The starting design is an 89-residue helical minibinder aimed at a tRNA-specific 2-thiouridylase MnmA-like C-terminal domain-containing protein from an unclassified Gemmatimonadota bacterium.

Target sequence: MVVGRGAELFGHELSLTEVNWLADPLAPGDAVWVQCRYRARAVPGTIAAQADGRIALRLAEPVRAITPGQSGVLYDADDRLLGGGVIA

Starting design: NNRKKNLFSKEEQEAVNKIAKEVIKLIEKGEENGLSIEEFEADLEDISEDNSDALKKMSKKQREAMINVLAVYGGGDEELVELIFKVLQ

Predicted starting complex, target first:
Amino acid sequence: MVVGRGAELFGHELSLTEVNWLADPLAPGDAVWVQCRYRARAVPGTIAAQADGRIALRLAEPVRAITPGQSGVLYDADDRLLGGGVIA
Amino acid sequence: NNRKKNLFSKEEQEAVNKIAKEVIKLIEKGEENGLSIEEFEADLEDISEDNSDALKKMSKKQREAMINVLAVYGGGDEELVELIFKVLQ
């Protein structure tokens, strides 16, 4: 359960839509790092579900001020760009 | 394995990763240093020229996927996003 101000999400779950993969798509259980626009670092997490241009992520730490419509860019542990999508 | 229908081969992944990361770094530099739209466009054109062989080899679908990731990253600035589409298409 994520709670934020207004439409924001706060917690350890994040969903992306319209995901475009620039590398091999990740699978449930795979580690991932998610960078939102203007953030200094990507937040580590795990793929909870993946299908049809959508992914659900479980983040290793709660994230505040996630607003639907913002971006999420996906990286692996070696800082390779995996893809990106729109926060739902 | 259903997730294995990859748009990019391993070699293509290296090229697209390089290009996309260069553009992302440029976006971050522009925000940090206050680049004008003209300076951003010029630097973006340099990236395009430096990677022209790889860009020319991309299929339409591959190019769209890369540009869409970049557009999502830059989505708060419509003029910047428009330039990314213009220069990298």
């Amino acid at each position: 359960m994520v709670v934020g101000r207004g439409a924001e999400l706060f917690g350890h779950e994040l969903s992306l839509t319209e995901v475009n993969w620039l590398a091999d798509p990740l699978a449930p259980g795979d580690a991932v790092w998610v960078q939102c626009r203007y953030r200094a670092r990507a937040v580590p997490g795990t793929i909870a579900a993946q299908a049809d241009g959508r992914i659900a992520l479980r983040l290793a730490e709660p994230v505040r001020a996630i607003t639907p419509g913002q971006s999420g860019v996906l990286y692996d542990a070696d800082d390779r760009l995996l893809g990106g999508g729109v926060i739902a | 394995n259903n997730r294995k229908k990859n748009l990019f081969s391993k070699e293509e992944q290296e090229a697209v990763n390089k290009i996309a990361k260069e553009v992302i770094k440029l976006i971050e530099k522009g925000e940090e240093n206050g680049l004008s739209i003209e300076e951003f466009e010029a630097d973006l054109e340099d990236i395009s020229e430096d990677n022209s062989d790889a860009l020319k080899k991309m299929s339409k679908k591959q190019r769209e996927a890369m540009i869409n990731v970049l557009a999502v990253y830059g989505g708060g600035d419509e003029e910047l996003v428009e330039l990314i589409f213009k220069v990298l298409q």

The binder's first helix runs along the target's loops, touching Leu22, Ala23, Asp24, Asp79, Arg80, Leu81 and Tyr38. Its third helix lies against the target's Asn20, Leu22 and strands containing Ser71, Val73 and Gly83 to Gly85. All structures and binding effects here are computed, and none has been tested experimentally.

Each design alters the reference, meaning the best design so far. Its changes carry forward only if it becomes the new reference.

## Design 1: F8R/Y73K

Is F8R/Y73K predicted to hold the target more firmly than the starting design does?

Result: No, far less firmly. The binder's Phe8 packs against target Leu22, whereas Arg8 only grazes target Trp21. Binder Tyr73 rests on target Val73, but Lys73 finds no stable partner. Both changes put charge on greasy surfaces, so either could be responsible.

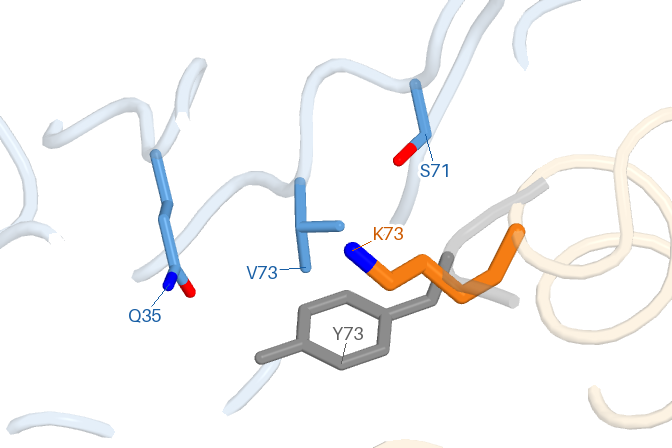
Y73K near target Gln35, Ser71 and Val73, with the old side chain gray, the new one orange and target residues blue. Each close-up shows one of several predicted models, with close polar atoms joined by dashes; a bond that most other predictions lack is treated as absent in the text.

## Design 2: E31V

How would E31V, in the first helix, change the modeled interaction?

Result: It likely wouldn't change it. Valine gives up glutamate's hydrogen bond to target Tyr38 but still packs against it, suggesting that the bond adds little.

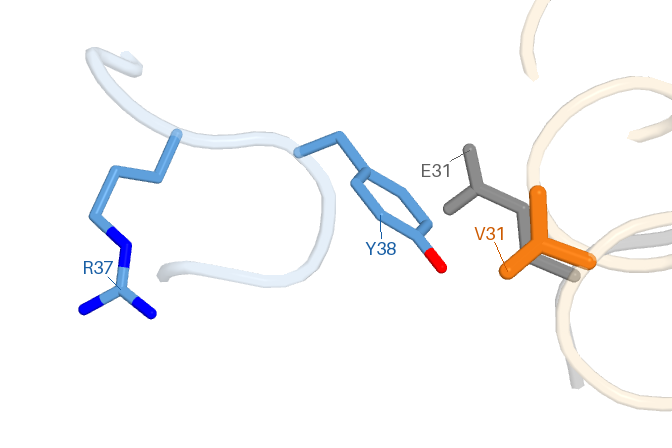
E31V beside target Arg37 and Tyr38.

## Design 3: F8Y

What happens to predicted affinity with F8Y?

Result: It falls. Either ring at this loop position packs against target Leu22. Elsewhere, binder Lys10 loses its salt bridge to target Asp24, while binder Glu31 gains one to target Arg39. The added hydroxyl may be poorly suited to this hydrophobic contact.

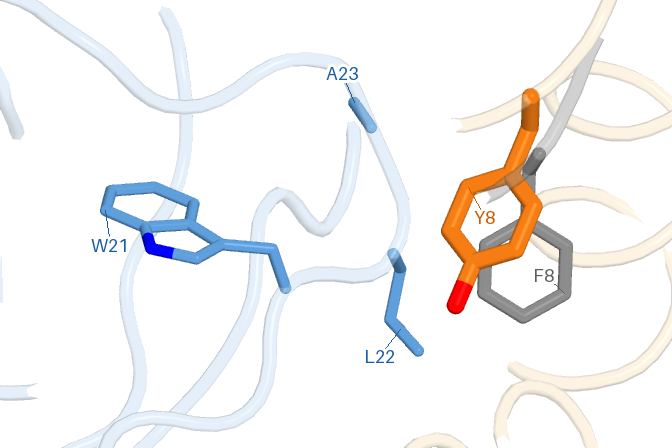
F8Y beside target Trp21, Leu22 and Ala23.

## Design 4: V69S/G75Q

Does predicted binding get worse or better with V69S/G75Q?

Result: Much worse, most likely. In the reference, Val69 on the third helix nestles against target Asn20, Leu22, Gly83 and Gly84, while the binder's loop residue Gly75 makes no lasting contact. The variant cannot be placed reliably on the target. Lost valine packing is a plausible cause, but this pair cannot separate the two changes.

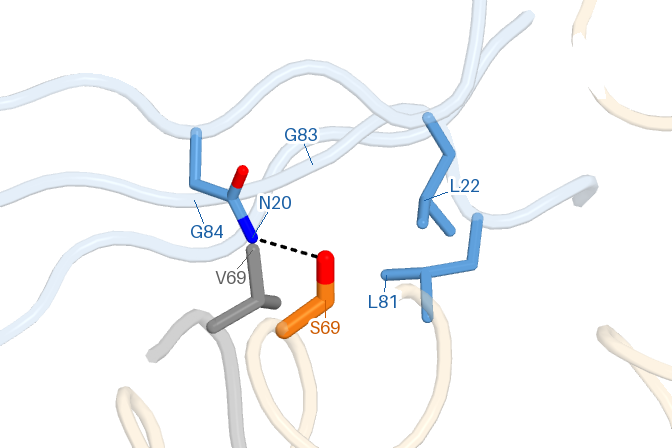
V69S with target Asn20, Leu22, Leu81, Gly83 and Gly84.

## Design 5: A20G

Does A20G weaken the modeled interaction?

Result: No, it tightens. Alanine and glycine at this first-helix position both just brush target Leu81, so the contacts don't explain the gain. This design becomes the reference.

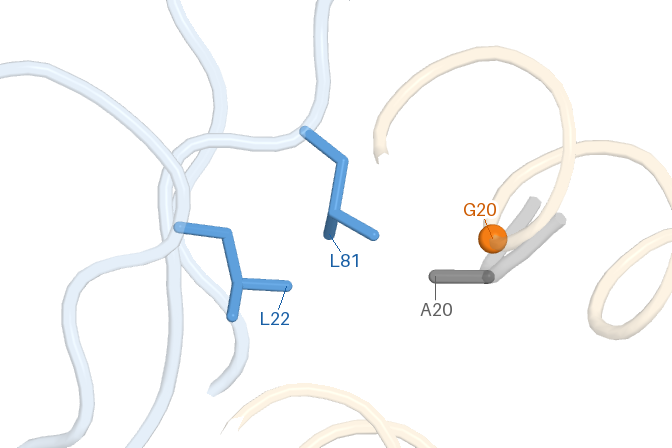
A20G near target Leu22 and Leu81.

## Design 6: N17W

Should we expect N17W to grip the target more firmly than the reference?

Result: No, less firmly. The binder's Asn17 packs against target Arg80 and hydrogen-bonds to the backbone of target Leu81. Tryptophan keeps only the packing, and binder Lys21 also loses its hydrogen bond to the backbone of target Asp79. The bulky ring probably disrupts a close polar fit.

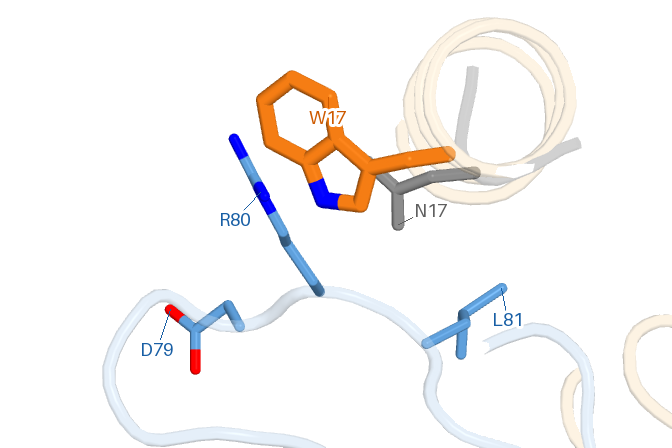
N17W beside target Asp79, Arg80 and Leu81.

## Design 7: A65N/Y73H

How would A65N/Y73H, both in the third helix, alter the predicted interaction?

Result: It would strengthen it. Asn65 keeps alanine's contact with target Asn20 and adds a hydrogen bond to the backbone of target Trp21. His73 rests on target Val73 as tyrosine did, but also packs against and hydrogen-bonds to target Ser71. The binder's contacts around target Asp24 rearrange too.

Both new side chains seem to add polar partners without sacrificing packing, though neither can be credited alone. The pair joins A20G in the reference.

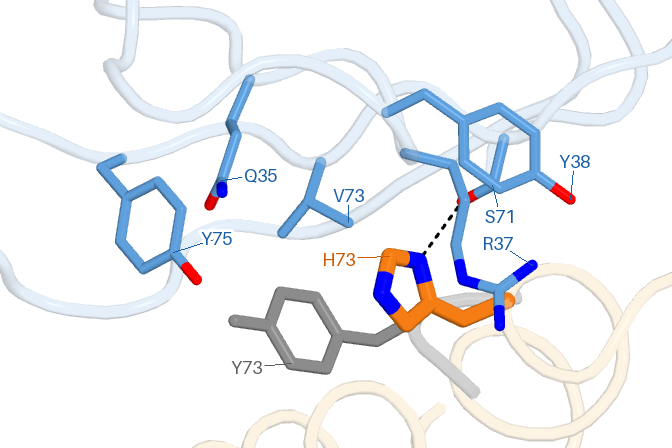
Y73H among target Gln35, Tyr38, Ser71, Val73 and Tyr75.

## Design 8: M66F/H73M

How does predicted affinity respond to M66F/H73M?

Result: It falls sharply. Phe66 packs against target Leu22, which methionine only skimmed. Met73 touches target Val73 and Leu81, and its backbone hydrogen-bonds to target Arg37, but histidine's hold on target Ser71 is gone. That loss may matter, or the new phenylalanine may crowd the interface.

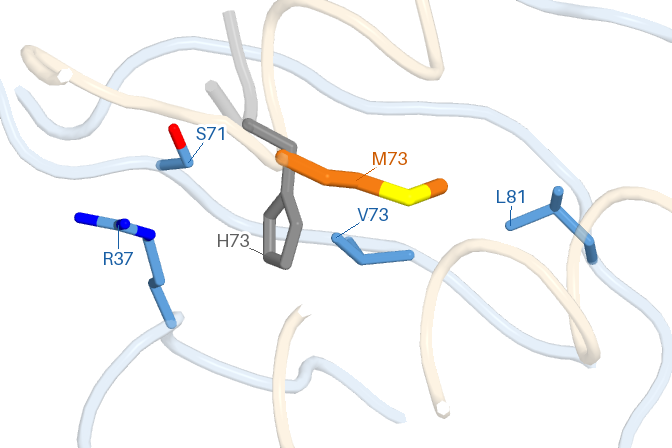
H73M with target Arg37, Ser71, Val73 and Leu81.

## Design 9: K29D

Is binding expected to be worse or better with K29D?

Result: Better, most likely. Lys29, on the first helix, has no steady partner, while Asp29 forms a salt bridge with target Arg39. Replacing a like charge with an opposite one plausibly explains the gain. K29D is carried into the reference.

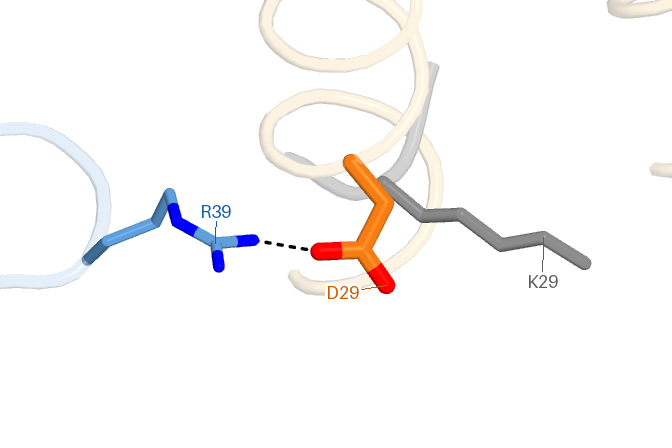
K29D beside target Arg39.

## Design 10: E64T

Is E64T predicted to weaken the interaction?

Result: No, it is essentially unaffected. Although this position belongs to the third helix, neither glutamate nor threonine consistently touches the target.

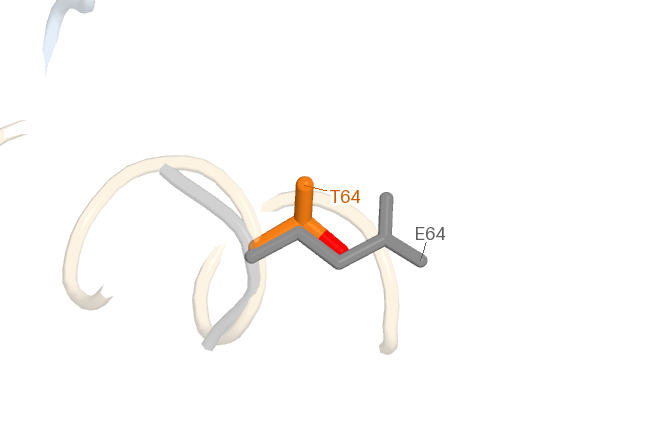
E64T, with no target residue close enough to draw.

## Design 11: E14D

Does E14D leave the target more firmly bound in the model?

Result: No, about as firmly. Glu14, on the first helix, has no stable contact in the current reference, and Asp14 forms a salt bridge with target Arg80. Water competes for surface charges, which may be why this pairing brings no clear benefit.

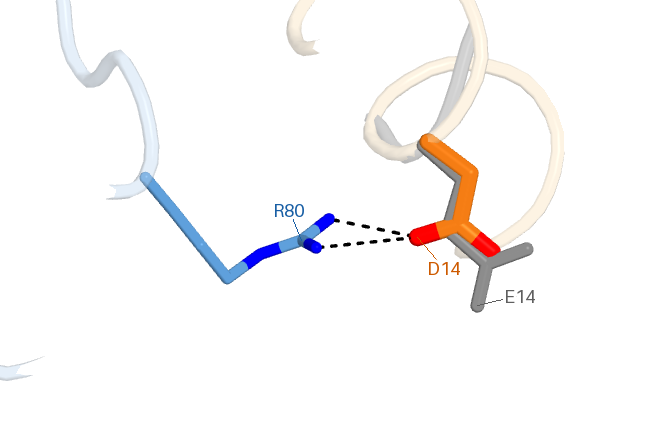
E14D beside target Arg80.

## Design 12: N17Q/V72L

What would N17Q/V72L do to the computed interaction?

Result: It would weaken it greatly. Gln17 retains asparagine's contacts with target Arg80 and Leu81 and adds packing on the latter. On the third helix, Leu72 still touches target Ser71 but trades valine's contact with target Val86 for Gly84. The whole binder shifts, and its Ile27 leaves target Tyr38. Both side chains are longer, and either might push the binder out of place.

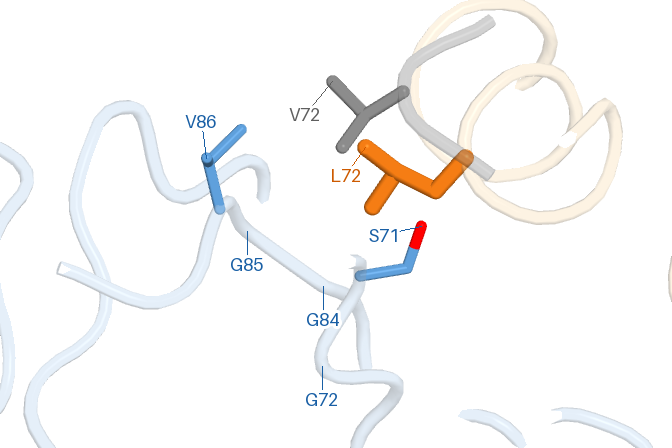
V72L against target Ser71, Gly72, Gly84, Gly85 and Val86.

## Design 13: E49A

Where does predicted affinity go with E49A?

Result: It holds steady. This position is on the second helix, where neither glutamate nor alanine engages the target.

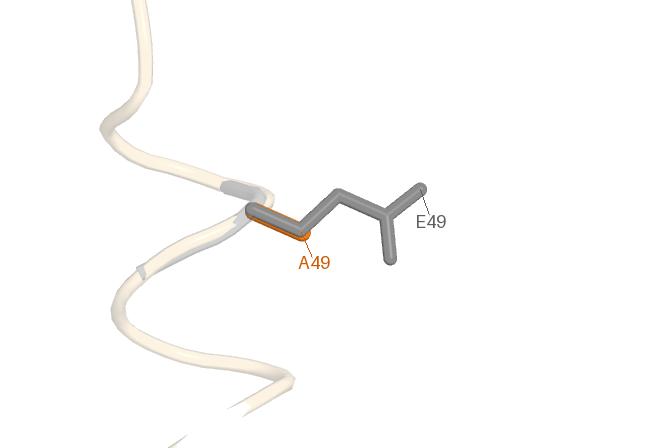
E49A, with no target residue near enough to show.

## Design 14: E31V

On the current reference, does E31V make predicted binding worse or better?

Result: Most likely neither. Glu31 now simply packs against target Tyr38, and valine does the same. As in design 2, the charge appears dispensable.

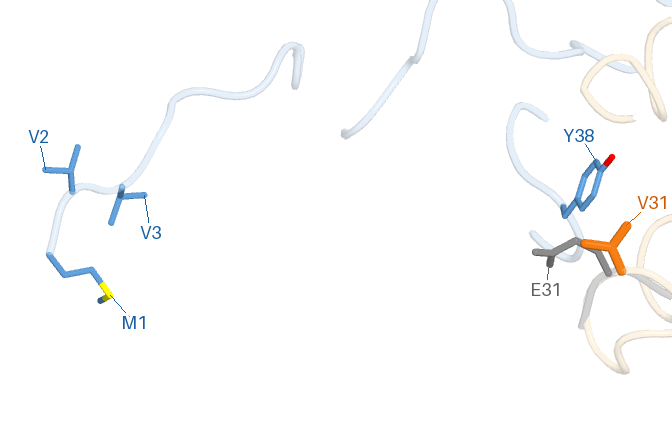
E31V near target Met1, Val2, Val3 and Tyr38.

## Design 15: E31V/N33E

Does E31V/N33E loosen the modeled complex?

Result: No, it is essentially unaffected. Val31 again preserves the packing on target Tyr38. Asn33, on the first helix, has no regular contact, and Glu33 only grazes target Arg39, without forming a salt bridge.

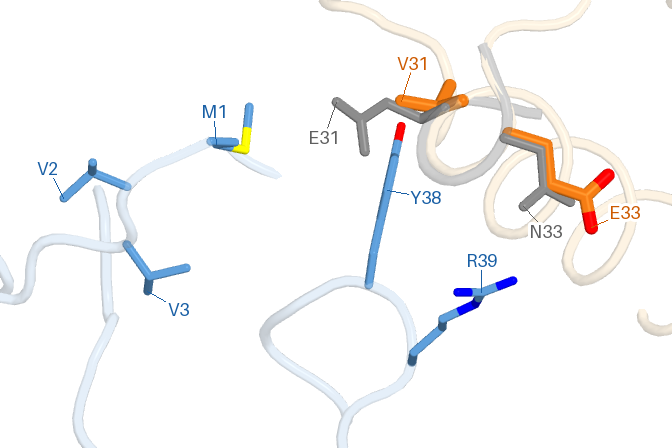
E31V/N33E near target Met1, Val2, Val3, Tyr38 and Arg39.

## Design 16: E45R

Is E45R expected to bind more firmly than the reference?

Result: No, about as firmly. The charge reverses on the second helix, but neither side chain has a steady partner on the target.

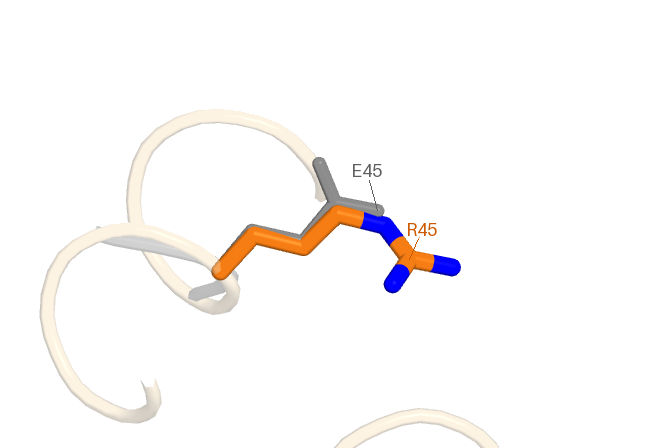
E45R, with no target residue within drawing range.

## Design 17: V69S

How would V69S alone change the predicted interaction?

Result: It would weaken it severely. Valine packs against target Asn20, Leu22, Gly83 and Gly84, while the serine variant, as in design 4, has no dependable docked position. This time the change is isolated. Glycines leave a strand's surface open to close packing, and small, polar serine probably cannot fill the space as valine does.

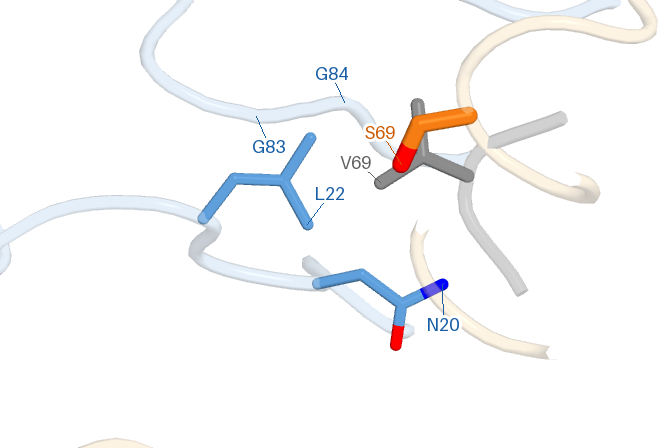
V69S with target Asn20, Leu22, Gly83 and Gly84.

## Design 18: N6S

What does N6S do to predicted affinity?

Result: It holds steady. In the binder's opening loop, serine replaces asparagine's packing on target Asp24 with a hydrogen bond, and binder Leu7 gains contact with target Pro25. The exchange appears roughly even.

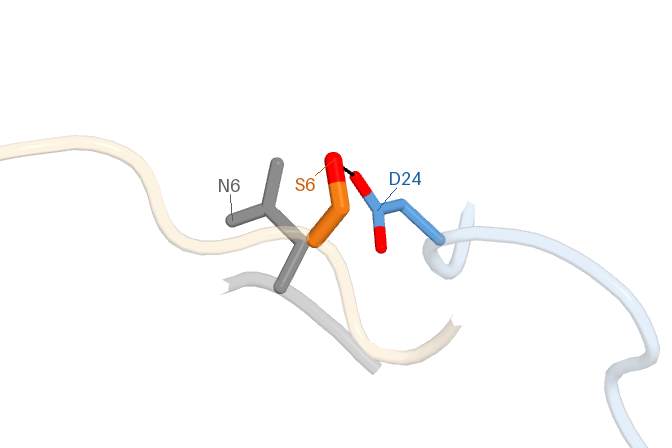
N6S beside target Asp24.

## What this target wants

The best design is design 9, which carries A20G/K29D/A65N/Y73H. It is predicted to bind far better than the starting design, with a confidently modeled interface.

Final design: NNRKKNLFSKEEQEAVNKIGKEVIKLIEDGEENGLSIEEFEADLEDISEDNSDALKKMSKKQRENMINVLAVHGGGDEELVELIFKVLQ

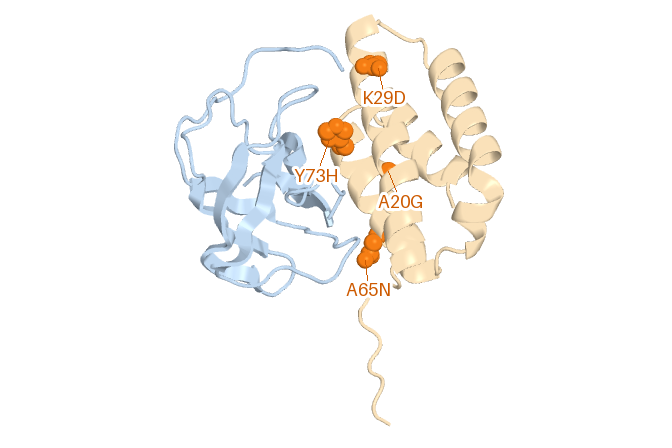
The final complex, with the target pale blue, the binder pale orange and side chains that differ from the start as orange spheres.

The predictions favor compact hydrophobic packing on the third helix, most clearly Val69 against the target's Leu22, Gly83 and Gly84, with binder Val72 alongside. Around these, they favor the binder's Asn65 and His73 as a pair, hydrogen-bonding to the target's Trp21 backbone and Ser71.

Elsewhere on the binder, they favor Phe8 on target Leu22, a small amide at 17 reaching the backbone of target Leu81, and aspartate at 29 facing target Arg39. Glycine is preferred to alanine at binder position 20, for reasons that remain unclear. Binder positions 6, 14, 31, 33, 45, 49 and 64 tolerate the changes tried.

The models argue against serine at binder position 69, tyrosine at 8 and tryptophan at 17. They also disfavor F8R/Y73K, M66F/H73M and N17Q/V72L as pairs, which suggests keeping charge off the hydrophobic contacts and extra bulk away from the closely fitted ones.